# Shaping a minibinder for a DinB family protein

The target is a DinB family protein from an Anaerolineales bacterium.

Target sequence: MSTPLVEIRQALMVSQAEFLALLARFQPETLHQQIDNEPWTPAVILLHMCEAREHYTADVGRLLASDFKARVGRATDDPQRMTEIAAAATGVATAEQIEGRLRDSFARMMRVLDGVQEADLDRPVTLARPGFEDLRLAGFIGRFLVGHHQMHVNQLTALTD

Starting minibinder: MSEEKELLLNILYLLFRAFSYEFNQAKTTEEKVEVVNKYLEIVREVVPPSAFKKFEKNMKKQIGMDLDELPVVFFLFYLKVKSKLEQ

Predicted starting complex, target first:
Amino acid sequence: MSTPLVEIRQALMVSQAEFLALLARFQPETLHQQIDNEPWTPAVILLHMCEAREHYTADVGRLLASDFKARVGRATDDPQRMTEIAAAATGVATAEQIEGRLRDSFARMMRVLDGVQEADLDRPVTLARPGFEDLRLAGFIGRFLVGHHQMHVNQLTALTD
Amino acid sequence: MSEEKELLLNILYLLFRAFSYEFNQAKTTEEKVEVVNKYLEIVREVVPPSAFKKFEKNMKKQIGMDLDELPVVFFLFYLKVKSKLEQ
Repeated sequence: MSTPLVEIRQALMVSQAEFLALLARFQPETLHQQIDNEPWTPAVILLHMCEAREHYTADVGRLLASDFKARVGRATDDPQRMTEIAAAATGVATAEQIEGRLRDSFARMMRVLDGVQEADLDRPVTLARPGFEDLRLAGFIGRFLVGHHQMHVNQLTALTD
Repeated sequence: MSEEKELLLNILYLLFRAFSYEFNQAKTTEEKVEVVNKYLEIVREVVPPSAFKKFEKNMKKQIGMDLDELPVVFFLFYLKVKSKLEQ
């Protein structure tokens, strides 16, 4: 029988493998092109996913370091988030740079998750946004890492036909 | 860049910021969709019809995927308009 933490780790590993496989399917000339009038290019999807992974990984780290007293999360128009979106949209990132960031952000995420115990998954998490008043760590990771990853895998898969 | 083009870009950026604020304050899916509909009507009055059709299509498509990424779709629209006007 697998535990909730084992399931979380497995889901993130599957999504990471999917991101790397999908990245390898785009040619340099299509990596930064809008496909089928999709406003998200493959590069914007991947770089945004990396930036979001990095942010929420840091939030888990802050929860652990503060004995779950820190408030976490961010506004959807957070300046760093928007700066990263604008940078991704310039079209200058290479596949190698994107792959490197995918691998580096994943390694850091998994290292932070190594610090999470099964009992931590039931601990309350305070988010700075309404609509999450009863959120626990399992729900936070499930929503902002596991679910977020899968949504972008689906989005990117749709661009490969 | 002309003063008129710069004004349009400033208006779109402010609309993006206002949308994001109201969107972040909404608690339920229904409230979030109401904010989207409100800002669709506002943007319809600010940009040409062809640009609005693309914006509307992309915002509505994103509702079916992940609501919390709607501010990104709005921002990407702003960046697209900015890129076109700066050429």

Every structure and binding effect described here is predicted by computation, and none is measured in a laboratory.

## The binder's acidic loop and its flanking helices

What happens with E69P, in the binder loop between helices 3 and 4?

Result: A large predicted loss against the starting design, our incumbent. E69 lies against target W40 and H48, hydrogen-bonds to H48, H148 and H152, and forms a salt bridge with R81. The variant has no reliable pose, plausibly because proline cannot supply that polar network.

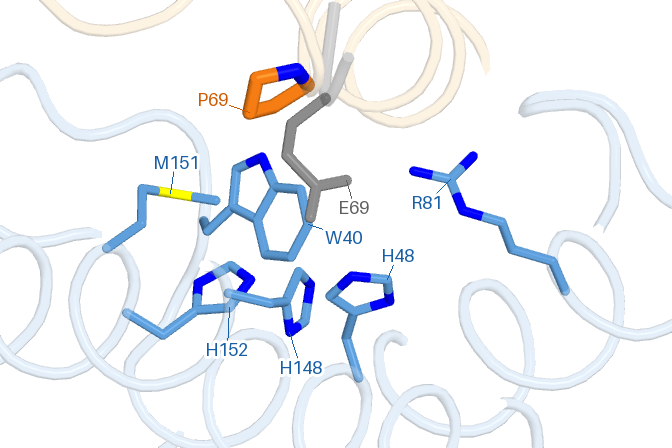
E69P near target W40, H48, R81, H148 and H152, with the old side chain gray, the new one orange and target residues blue. Dashes in these pictures mark polar contacts in a single prediction; the discussion ignores those that don't recur across predictions.

How does D68N+L76E fare, removing a charge from the loop and adding one to helix 4?

Result: The variant is expected to be a much weaker binder. Binder D68 pairs with target R129 and R143, while L76 nestles among target P39, W40, V44 and I85. Lost salt bridges or a charge in nonpolar surroundings could each explain why the variant cannot be placed with confidence.

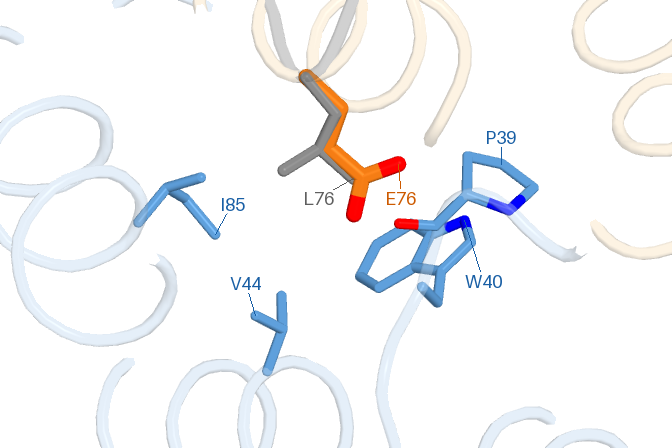
L76E beside target P39, W40, V44 and I85, with the variant overlaid on the incumbent's pose.

And K27R+L76K, which makes position 76 positive and alters the loop after helix 1?

Result: The predicted effect is strongly negative. Binder K27 rests on target P130, but the variant's pose is too uncertain to say what arginine does there. Since K27R preserves charge, lysine in the leucine's nonpolar site is the likelier cause, though the two are not separated.

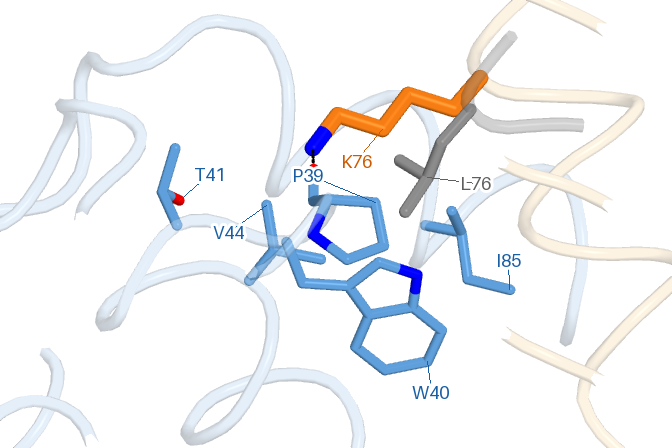
L76K with target P39, W40, V44 and I85.

What about S50D+K54I, both on binder helix 3?

Result: The prediction is essentially unchanged, and the incumbent stays. Neither original residue holds a steady contact with the target, nor does D50. I54 does reach target N37, so an added contact need not bring a predicted gain.

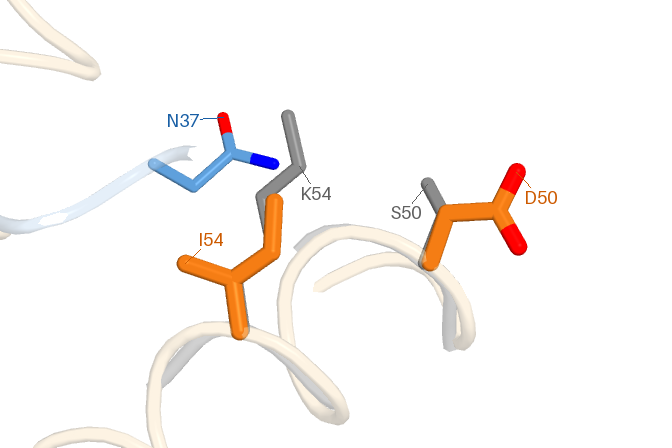
S50D+K54I, shown with target N37.

## Around target W40 and T76

Can an aromatic ring, through E69F, serve beside the target's tryptophan and histidines?

Result: This variant scores far below the incumbent. Phenylalanine could in principle stack on target W40 or H48, yet no dependable pose emerges. Like proline, it lacks the carboxylate, which suggests that this site needs glutamate's polar interactions.

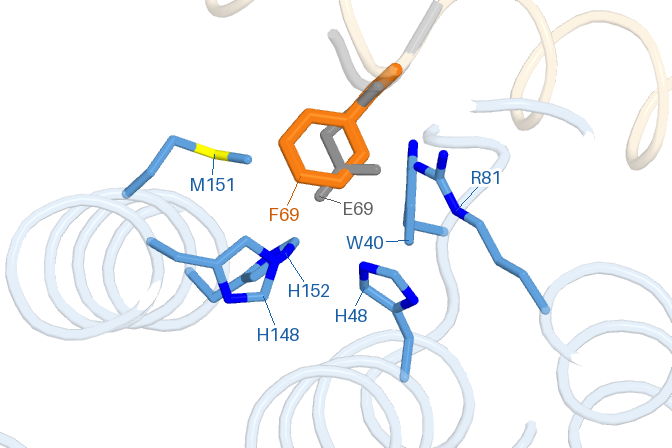
E69F among target W40, H48, R81, H148 and H152.

What does V73W do on binder helix 4?

Result: A much weaker binder is expected. V73 sits against target W40, and with tryptophan in its place the binding arrangement becomes uncertain. The space probably cannot hold so large a ring system.

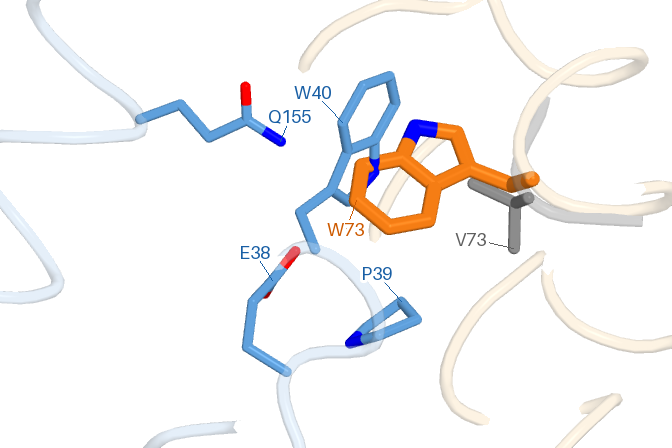
V73W near target E38, P39, W40 and Q155, with the variant superimposed on the incumbent's pose.

Suppose N24Q lengthens an amide on binder helix 1 by one carbon. What follows?

Result: A predicted loss. N24 hydrogen-bonds to target T76, including its backbone, whereas the glutamine variant has no well-defined pose. Hydrogen bonds depend on distance and angle, so the same group on a longer arm may miss its partners.

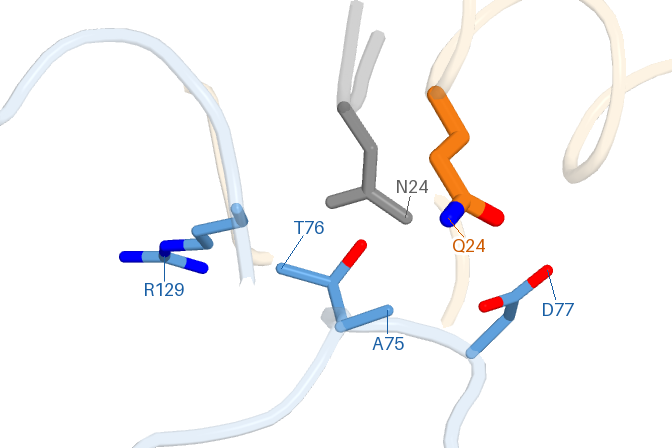
N24Q with target A75, T76, D77 and R129.

How does K27H+L76I compare, with position 76 staying hydrophobic?

Result: It scores far below the incumbent. Without a trustworthy pose, neither the contact of binder position 27 with target P130 nor the packing of position 76 around target W40 can be confirmed. Isoleucine branches closer to the backbone than leucine and may fit poorly, but the histidine could also contribute.

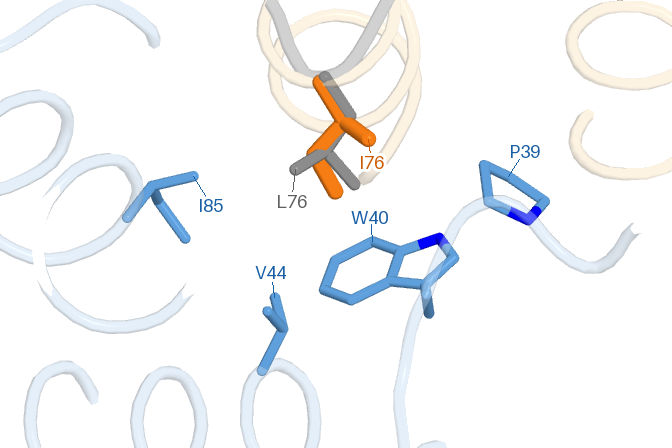
L76I against target P39, W40, V44 and I85, with the variant placed in the incumbent's pose.

## Binder helix 4 along target I85 and A86

What comes of adding a hydroxyl with F75Y?

Result: A predicted gain, and this variant becomes the incumbent. Binder Y75 lies on target M82, I85 and A86, just as phenylalanine does. The ring keeps its nonpolar partners, but those unchanged contacts do not explain the improvement.

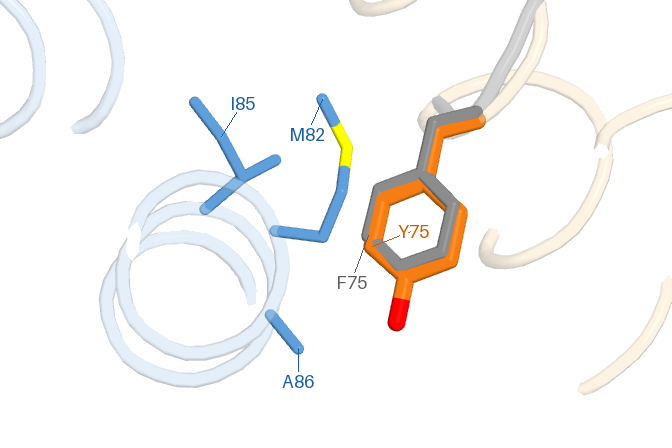
F75Y beside target M82, I85 and A86.

With Y75 in place, what is the effect of L76V?

Result: The predicted effect is sharply negative. In the incumbent, L76 touches target P39, W40 and I85, while the valine variant finds no convincing placement. This mutation isolates position 76 and suggests that hydrophobicity is not enough: leucine's reach and shape seem to matter, consistent with the earlier paired mutations.

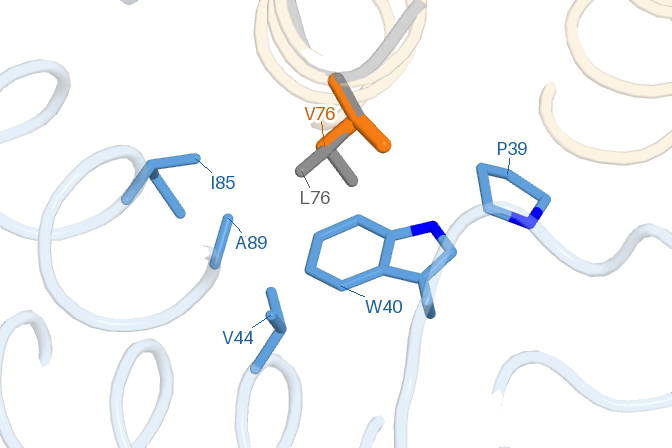
L76V with target P39, W40, V44 and I85.

One turn along the helix, how does L79Y fare?

Result: It is expected to be a far weaker binder. L79 meets target A86, and the variant's position on the target is unresolved. Packing against an alanine brings a side chain close to the target backbone, perhaps too close for a rigid ring with a polar tip.

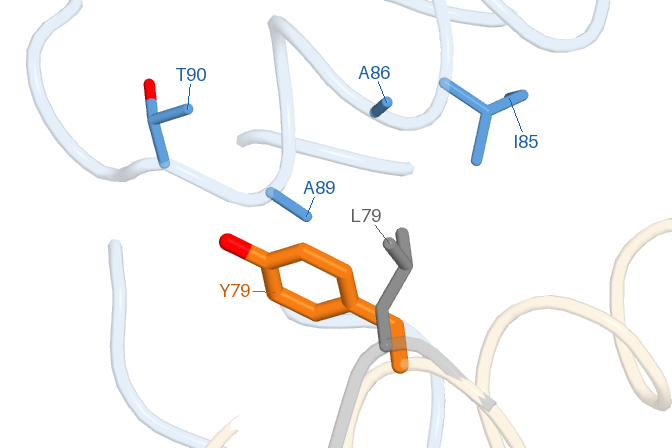
L79Y near target I85, A86, A89 and T90.

## The target's charged residues

What if D68E+L79R lengthens the binder's loop acid and puts a charge on helix 4?

Result: A large predicted loss. In the incumbent, D68 forms salt bridges with target R129 and R143 and a backbone hydrogen bond with R81. The variant gives no reliable pose. Glutamate may misplace the charge, or arginine may suit the nonpolar spot at target A86 as poorly as tyrosine seems to.

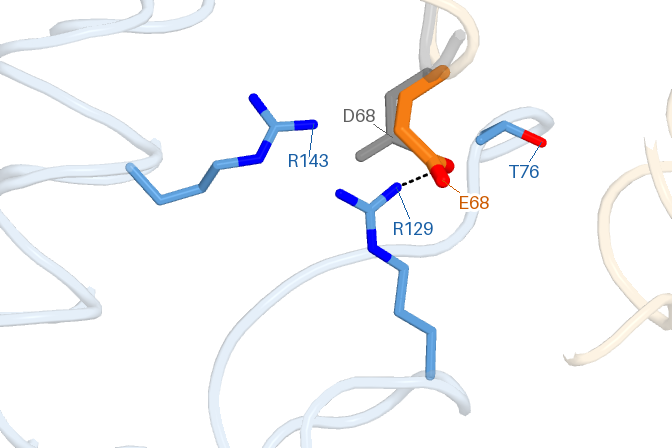
D68E with target T76, R129 and R143.

What does D68M do alone?

Result: The variant scores below the incumbent. Methionine only grazes target T76, R81, R129 and R143, and the salt bridges and backbone hydrogen bond disappear. A neutral side chain apparently cannot replace an acid between these arginines.

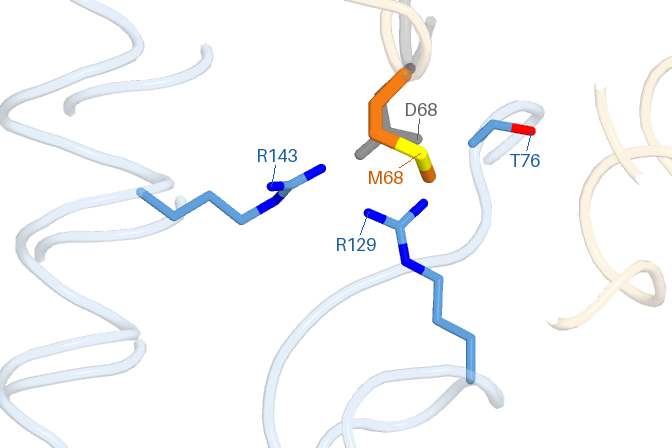
D68M beside target T76, R129 and R143.

How about M65R, at the end of binder helix 3?

Result: It is expected to be a much stronger binder, so R65 joins Y75 in the incumbent. M65 leans on target Q155. Arginine keeps that contact and adds a salt bridge with target E38. The likely advantage is a side chain long enough to preserve the packing while delivering a complementary charge.

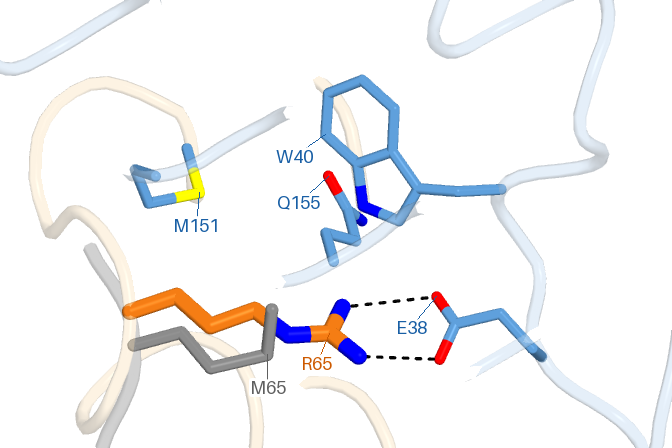
M65R with target E38, W40, M151 and Q155.

## The site between target W40 and I85

What happens with V72F, near the start of binder helix 4?

Result: The predicted effect is strongly negative. V72 fits among target W40, R81 and I85, and the phenylalanine variant cannot be positioned with any certainty. Its broad, rigid ring probably crowds the site.

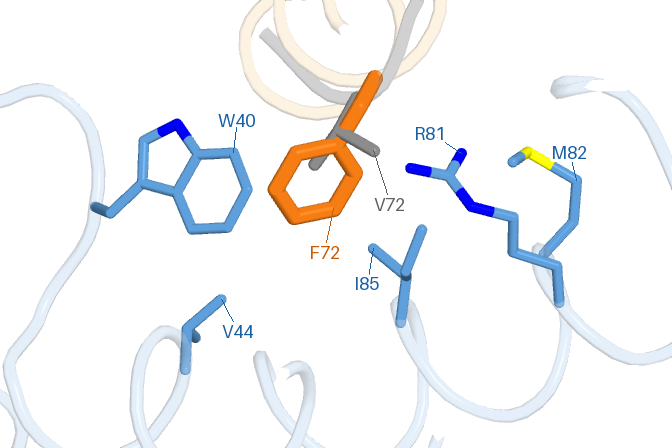
V72F among target W40, V44, R81, M82 and I85.

And F23I+V72I, which places an isoleucine on both helix 1 and helix 4?

Result: A predicted gain, and both mutations are kept. Binder I72 retains valine's partners and also reaches target H48. Binder I23 settles against target T76, which F23 only brushes, and binder S20 gains a backbone hydrogen bond with T76. A closer fit at either site could be responsible, so neither mutation takes the credit alone.

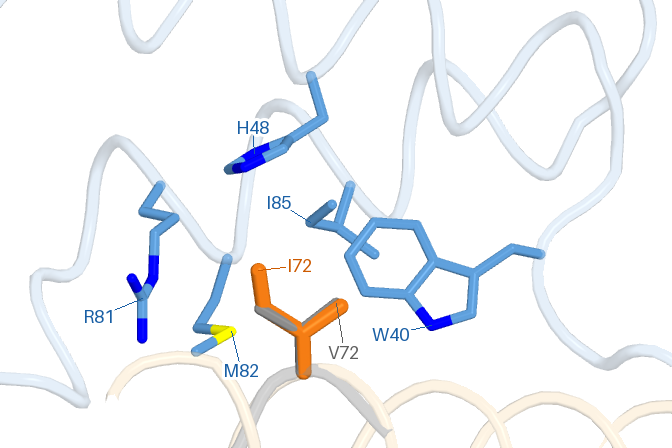
V72I with target W40, H48, R81, M82 and I85.

## The whole interface

The best design overall carries F23I+M65R+V72I+F75Y. Its interface is confidently modelled, and it is expected to be a much stronger binder than the starting design.

Final sequence: MSEEKELLLNILYLLFRAFSYEINQAKTTEEKVEVVNKYLEIVREVVPPSAFKKFEKNMKKQIGRDLDELPIVFYLFYLKVKSKLEQ

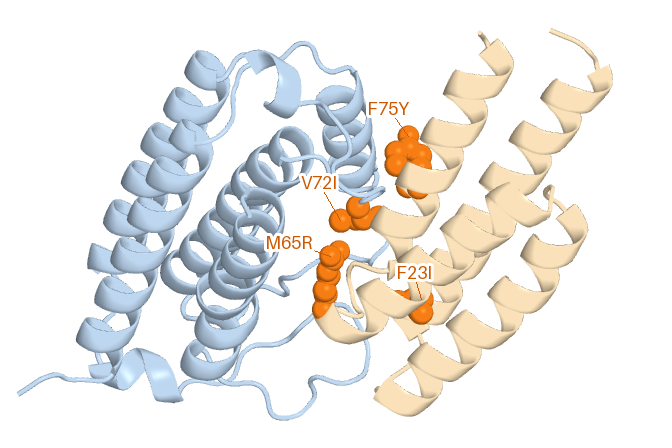
The final complex, with the target pale blue, the binder pale orange and the side chains of F23I+M65R+V72I+F75Y as orange spheres.

What, then, does this target want from a binder? The predictions favor well-placed polar groups: glutamate at binder position 69 for target H48, H148 and H152, aspartate at 68 for target R129 and R143, and arginine at 65 for target E38. On helix 1, they prefer asparagine to glutamine at 24, facing target T76.

Along helix 4, they favor closely fitted, mostly nonpolar side chains: valine at 73 and leucine at 76 against target W40, and tyrosine at 75 and leucine at 79 against target A86. Isoleucines at 23 and 72 are supported as a pair.

The predictions argue against removing either of those loop acids, shortening L76, or putting aromatic rings at 72, 73 or 79. Charges at 76 and 79 also look unfavorable, though that evidence comes only from paired mutations.